Designing a nanobody against the CATRA-Associated Small Protein domain-containing protein

The target was the CATRA-Associated Small Protein domain-containing protein from Allocatelliglobosispora scoriae.

Target sequence: MSMFDLVASTRSTLLDLQDWQLTPEQWTRVDSLLTDLDAALSRSDTQALRSTRILLELCGPVRITRIGTEPTIAAPEHILERTNHLVHSLSLPLPPEQPARQEDNGDAGR

Starting nanobody, numbered sequentially rather than by an antibody scheme: QVQLVETGGGLVQPGGSLRLSCTASGFTLSDYNNTWYRQAPGKQRELVAVIWKGDGGTNYTDSVRGRFTISRDNTKNMVYLQMNSLKPEDTAVYYCNVHKLDSWGQGTQVTVSS

Co-folded model of the target and the binder:
């Protein structure tokens, strides 16, 4: 299911963010997106999860240009705590919603 | 109820400029991250720019950075995309979008041809 792939990608981005260096204002954007991510996960909203992950990736250092001269900092502690909580939630050994997995084609079972 | 309407597209020569507008009704744009996406023929829709709620900061994809500027007028509840130094590769239907509401307009066509 595409939810599994999206969860894996999201977890990867959250782990990468622990190495990011951003301005305090940029960390505020990240913090707001973490709230949105938590809400999307809580209601299994795949569209919200996808759009939130896209924006979160845009916040990261995709290419190192001189993005302003403002000093950057590592993730503030509260953001690290939220990130760790989300990574843990995404990694829990709960059974996934039943994946229809390997199928040759056309499996309607659930 | 919630509606987004894009305007300002058209035909323009390479090197030219266009300004797209997005009018929102039914909600306040500044409460949300506002985005522009585009979809070129035969390609998937891609993010172009975002203006963030709160601080009003902006981010762009690499292909448009330095040429496009996203802005918001909170008093008019509108978002703009100023597109300068247009290239044929910018030809696409442009959509404004609001994060979390999953709301899309019909889009506006931009055609850059020599």
């Amino acid at each position: 299911m595409s939810m599994f792939d999206l969860v894996a990608s999201t977890r990867s981005t959250l782990l990468d963010l622990q190495d990011w260096q951003l301005t305090p204002e940029q960390w505020t954007r990240v913090d707001s997106l973490l709230t949105d991510l938590d809400a999307a996960l809580s209601r299994s909203d795949t569209q919200a999860l996808r759009s939130t992950r896209i924006l979160l990736e845009l916040c990261g250092p995709v290419r190192i240009t001189r993005i302003g001269t403002e000093p950057t900092i590592a993730a503030p502690e509260h953001i690290l705590e939220r990130t760790n909580h989300l990574v843990h939630s995404l990694s829990l050994p709960l059974p996934p919603e039943q994946p229809a997995r390997q199928e040759d084609n056309g499996d309607a079972g659930r | 109820q919630v509606q987004l309407v894009e305007t300002g597209g058209g035909l323009v020569q390479p090197g030219g400029s266009l300004r797209l507008s997005c009018t929102a009704s039914g909600f306040t744009l500044s409460d949300y991250n506002n985005t522009w996406y585009r979809q070129a023929p035969g390609k998937q829709r891609e993010l172009v720019a975002v203006i963030w709620k709160g601080d009003g900061g902006t981010n762009y994809t690499d292909s448009v950075r330095g040429r496009f500027t996203i802005s918001r007028d909170n008093t008019k509840n509108m978002v703009y995309l100023q597109m300068n130094s247009l290239k044929p590769e910018d030809t696409a239907v442009y959509y404004c979008n609001v994060h979390k509401l999953d709301s899309w307009g019909q889009g506006t066509q931009v055609t850059v041809s020599s």

All structures and binding outcomes described here were predicted by computer rather than measured.

Round 1. With the substitutions W52F/K53G in the binder's CDR2, the modelled interface deteriorated relative to the starting design. W52 had rested against target R29, L33, L55 and C59, and K53 had hydrogen-bonded to target S32. The variant could not be placed reliably on the target. A smaller ring, the missing lysine side chain or a more flexible loop could each have contributed. The starting design was retained.

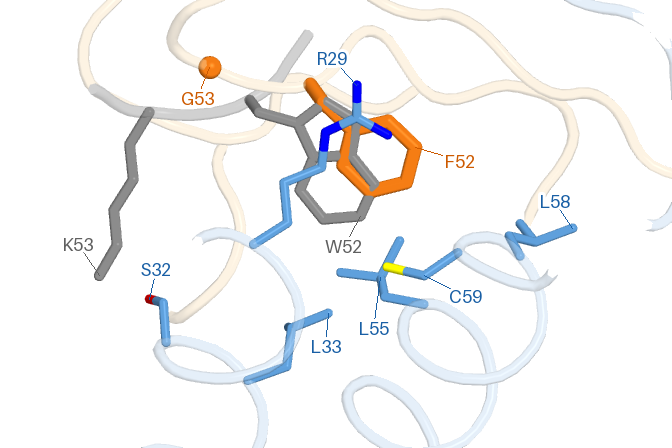
W52F/K53G near target R29, S32, L33, L55 and C59, with old side chains in gray, new ones in orange and target residues in blue. In every panel, a dashed line is a polar contact in that particular model; the text counts only contacts that most of the models share.

Round 2. N33H/G57W, in CDR1 and CDR2, improved the modelled interface. Binder N33 had only grazed target L33 and L55, whereas H33 settled against L55. Likewise, G57 had hardly reached target R29, while W57 lay against it. Both larger side chains probably filled empty space, and a tryptophan ring is a good partner for arginine. Binder N59 gained a hydrogen bond to the backbone of target R63 but lost its packing with target L58; W52 lost its packing with target L55, and K53 its bond to target S32. Both substitutions were carried forward in the best design so far.

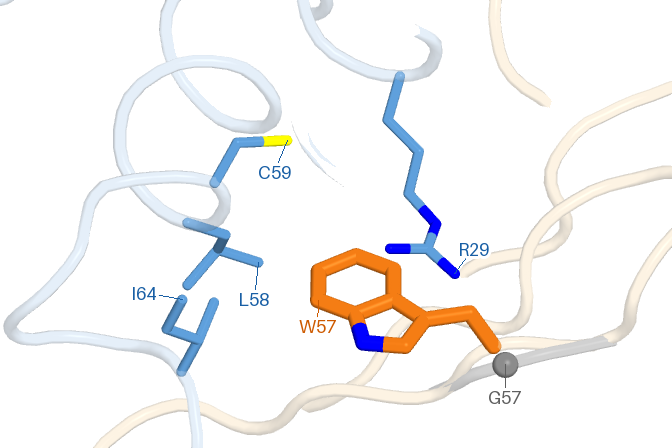
G57W near target R29, L58, C59 and I64, with the old binder overlaid on the new pose.

Round 3. H33D/W57Y was expected to hurt greatly and was not kept. Binder D33 made no lasting contact where histidine had met target L55, and Y57 merely brushed target Q26 instead of covering R29. The binder shifted, bringing its L47 and W52 against target L55, while its N59 and H99 lost hydrogen bonds to target R63 and S51, respectively. A carboxylate may have been a poor neighbor for leucine, although the smaller ring at 57 could also have mattered.

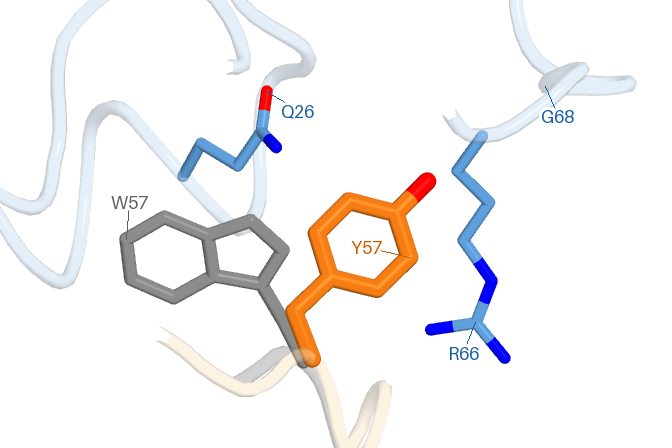
W57Y near target Q26, R66 and G68, with the old binder overlaid on the new pose.

Round 4. After T35S/N59R, the modelled interface deteriorated sharply. In the best design so far, T35 of CDR1 lightly touched target L55, and N59 of CDR2 hydrogen-bonded to the backbone of target L58 and R63. The variant had no dependable placement and was dropped. A long, positive arginine may have fitted poorly where a short amide met the backbone near another arginine.

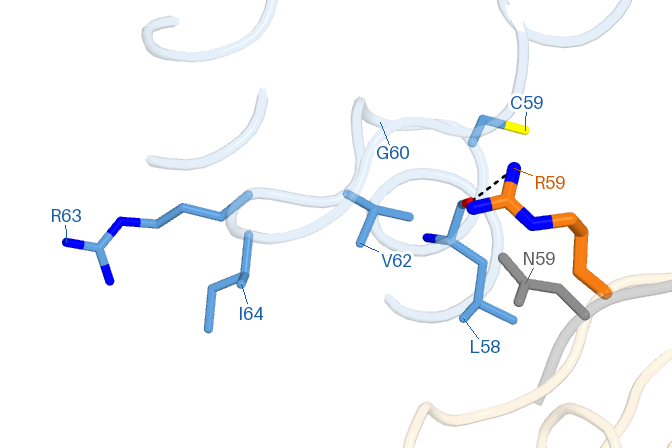
N59R beside target L58, C59, V62 and R63.

Round 5. K100L/S103N, both in CDR3, was expected to help. Binder K100 had formed a salt bridge with target D36. L100 gave this up, but stayed against D36 and also reached target A48. Binder position 103 made no consistent contact before or after. The added nonpolar contact plausibly outweighed the charge pair, since salt bridges near solvent often contribute little, but neither substitution was tested alone. This variant became the best design so far.

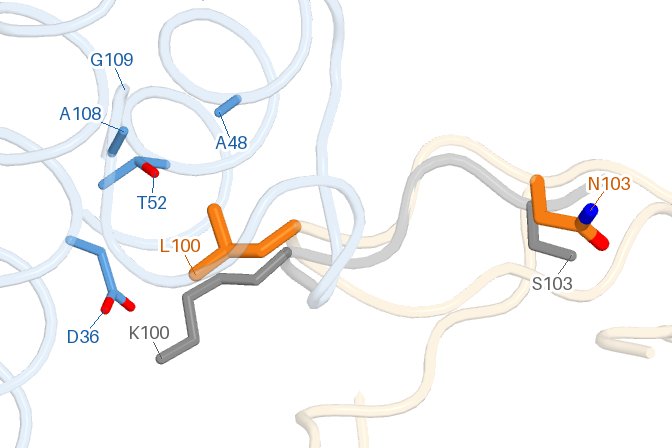
K100L/S103N with target D36, A48 and T52.

Round 6. K53Y/N97A made the modelled interface deteriorate markedly and was discarded. Binder K53 had by now only a glancing contact with target S32, and Y53 held none. Position 97, in CDR3, did not engage the target in either form. The contacts did not explain a loss this large.

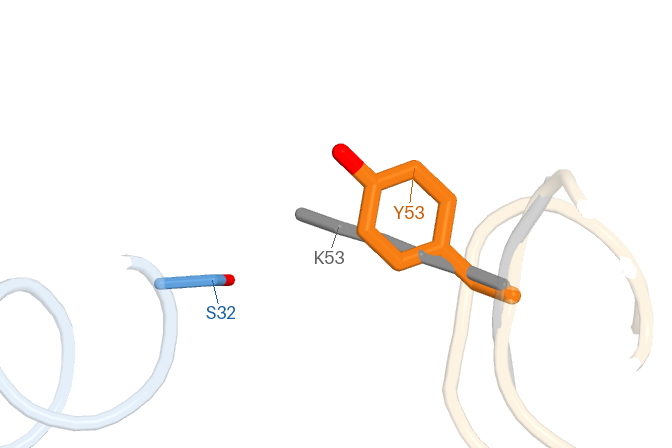
K53Y near target S32.

Round 7. The pair W57R/L100K was expected to hurt severely. Binder W57 had covered target R29 and C59, and L100 had sat against target D36 and A48; the variant's position was uncertain. Lysine at 100 had been compatible with a defined pose earlier, so suspicion fell mainly on R57, which would bring a positive charge toward target R29. Neither substitution was kept.

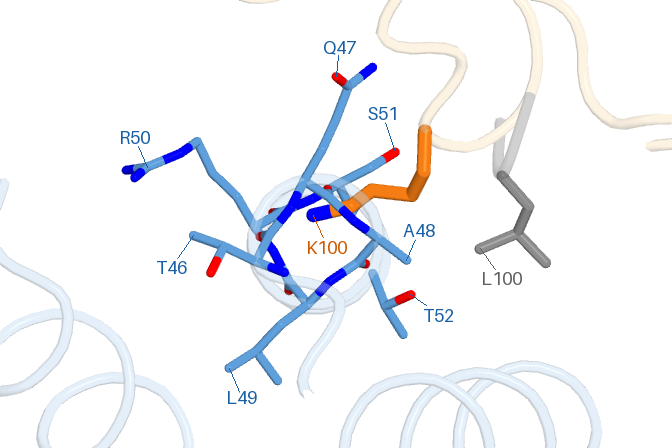
L100K near target Q47, A48, S51 and T52, with the variant overlaid on the earlier design's pose.

Round 8. With K53I/L100I, the modelled interface deteriorated greatly, and the pair was set aside. Binder I53 lost the faint contact with target S32, while I100 kept target A48 but no longer lay against D36. Isoleucine branches closer to the backbone than leucine and may have been unable to span both residues, though the change at 53 could have shared the blame.

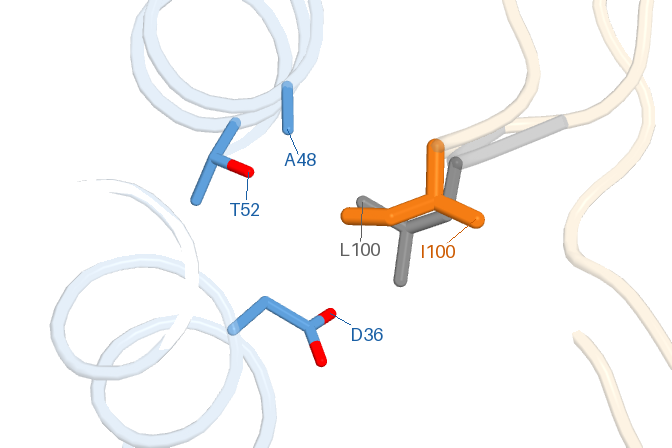
L100I near target D36, A48 and T52, with the old binder overlaid on the new pose.

Round 9. D55Q/N59W, both in CDR2, was expected to hurt badly. Binder D55 had formed a salt bridge with target R29, despite lying near the like-charged target E25, and N59 had hydrogen-bonded to the backbone of target L58. No trustworthy arrangement emerged for the variant, which was dropped. Neutral glutamine cannot form a salt bridge, and tryptophan may have been too bulky to replace asparagine.

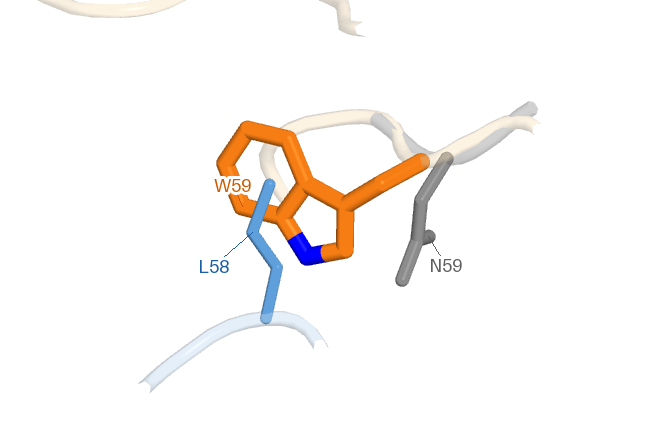
N59W beside target L58, with the variant overlaid on the earlier design's pose.

Round 10. H33F/L101I caused a large deterioration of the modelled interface and was not kept. Binder H33 had leaned on target L55, whereas L101 had no regular partner. The variant's pose was unresolved. Phenylalanine would ordinarily suit a leucine neighbor, so histidine's size or polarity may have mattered, or L101 may have supported the shape of CDR3.

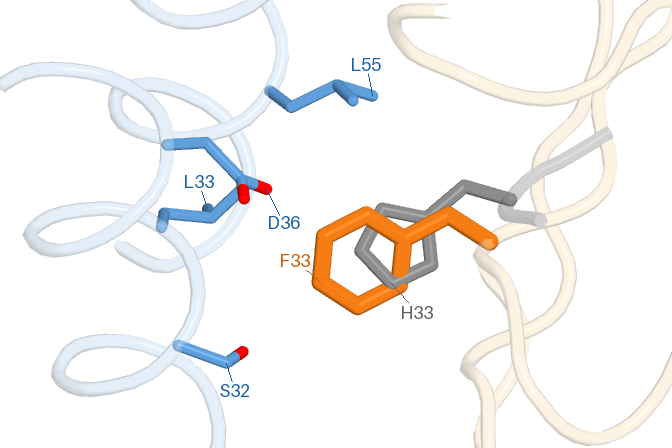
H33F among target S32, L33, D36 and L55.

Round 11. Under W57R/D102N, the modelled interface deteriorated steeply. The substitutions removed the binder's ring from target R29 and C59 and neutralized D102, which had touched and hydrogen-bonded to target Q47. The variant could not be positioned with confidence and was discarded. Asparagine can still form hydrogen bonds, and its effect could not be separated from that of R57.

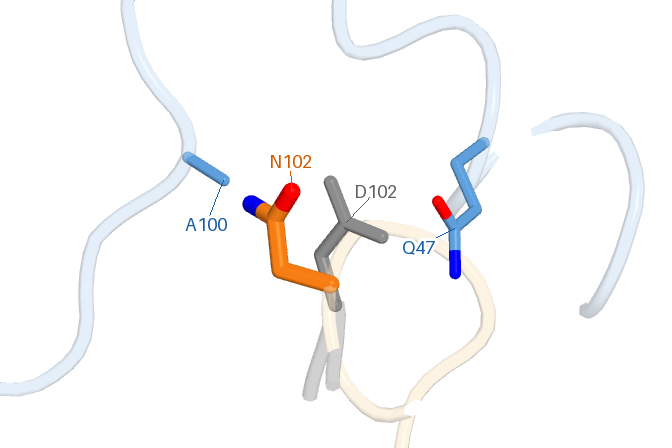
D102N near target Q47, with the variant overlaid on the earlier design's pose.

Round 12. W57R/L101I was also expected to hurt greatly, leaving the best design so far unchanged. Of the two original binder residues, only W57 had steadily engaged the target, at R29 and C59. Like both earlier variants carrying R57, this one lacked a reliable pose. That pattern suggested lost packing and charge repulsion, although L101I had also appeared in round 10 and may have added to the damage.

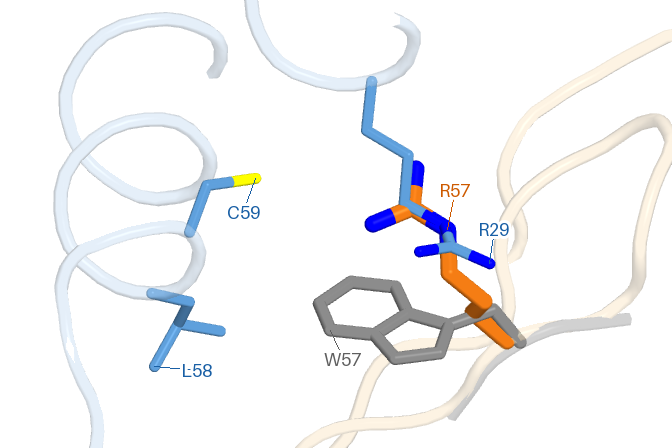
W57R near target R29, L58 and C59, with the variant overlaid on the earlier design's pose.

Round 13. With Y32P/N97S, the modelled interface deteriorated severely, and the pair was dropped. Neither binder residue had held a stable contact, and the variant had no clear placement, so contacts offered no explanation. Proline restricts the backbone and may have distorted CDR1 next to H33.

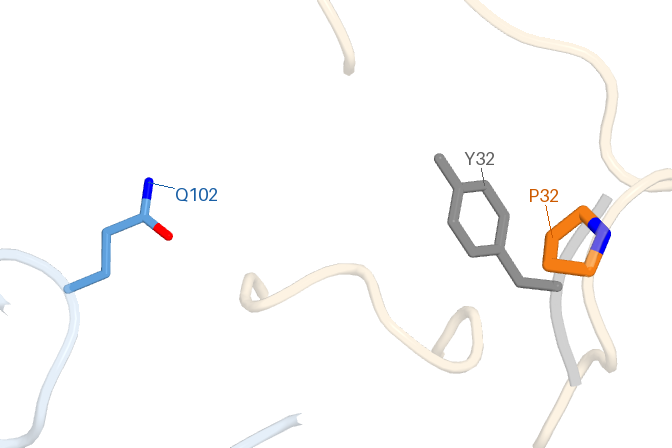
Y32P with target Q102.

Round 14. D55W/N59G was expected to hurt substantially and was rejected. It removed the binder side chains that had formed the salt bridge to target R29 and the hydrogen bond to target L58, and the resulting pose was uncertain. Very different replacements had fared similarly in round 9, suggesting that at least one of these polar contacts was important.

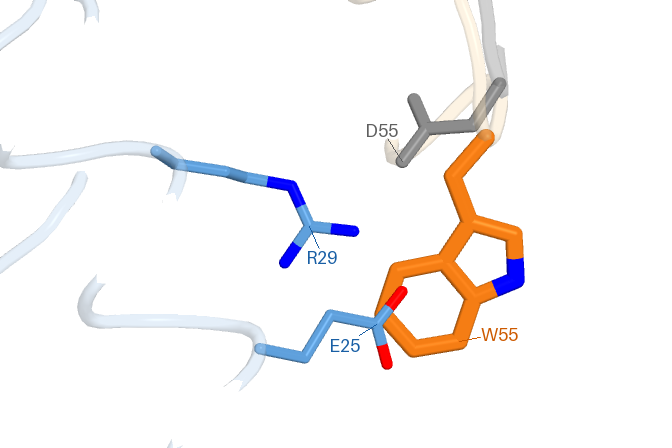
D55W near target E25 and R29, with the variant overlaid on the earlier design's pose.

Round 15. Y32R/T35D, both in CDR1, made the modelled interface deteriorate sharply and was not carried forward. Binder position 32 still lacked a steady partner, and D35 skimmed target L55 just as threonine had. The unchanged contacts did not account for the result, though a charge beside a nonpolar surface may have been costly.

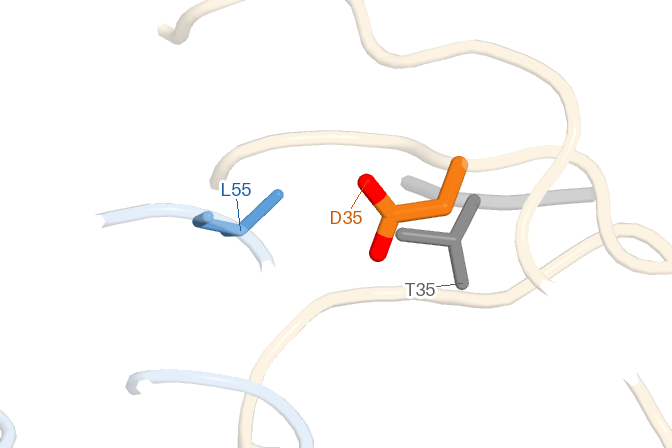
T35D beside target L55.

Round 16. Y32L/L100I was expected to hurt, though less than the preceding pair, and was not kept. Binder L32, like tyrosine, made no persistent contact. I100 stayed against target D36 but lost A48, the reverse of round 8. In both rounds isoleucine held only part of leucine's footprint, consistent with a preference for leucine's shape.

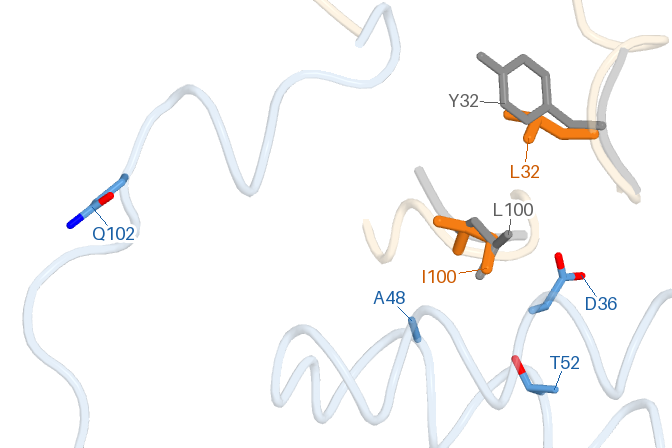
Y32L/L100I with target D36, A48, T52 and Q102.

The best design overall came from round 5 and carried N33H/G57W/K100L/S103N. Its modelled interface was greatly improved over the start and was predicted with moderate confidence.

Final sequence: QVQLVETGGGLVQPGGSLRLSCTASGFTLSDYHNTWYRQAPGKQRELVAVIWKGDGWTNYTDSVRGRFTISRDNTKNMVYLQMNSLKPEDTAVYYCNVHLLDNWGQGTQVTVSS

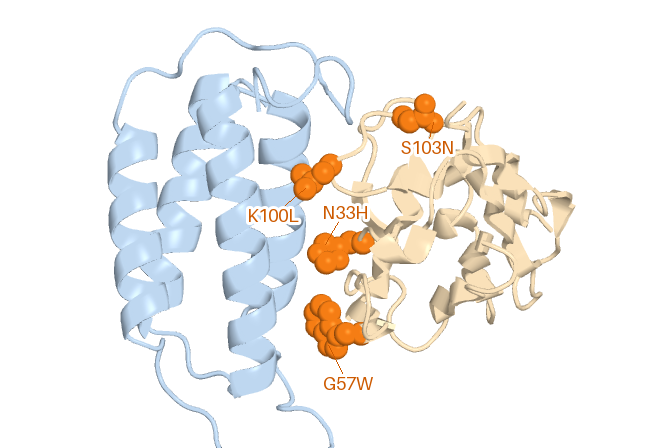
The whole final complex, with the target in pale blue, the binder in pale orange and the side chains that differ from the start as orange spheres.

The predictions favored a binder that covered the target's nonpolar helical patch of I54, L55 and L58, using H33, framework L47, V50 and H99. Around target R29, they favored large aromatic rings at binder 52 and 57 and an acidic side chain at 55. A short amide at binder 59 suited the backbone of target L58, and leucine at 100 spanned target D36 and A48. Binder H99 hydrogen-bonded to target D36 and S51, D102 bonded to target Q47, and framework D62 paired with target R63, although binder positions 47, 50, 62 and 99 were never varied.

The predictions disfavored variants with arginine at binder 57 or 59, aspartate near target L55, smaller rings at 52 or 57, phenylalanine at 33, isoleucine at 100, or loss of D55 and N59 together. Variants altered at 32, 53, 97 or 101 also fared poorly despite little direct contact there. Because every substitution came in a pair, these preferences for single positions remained inferences.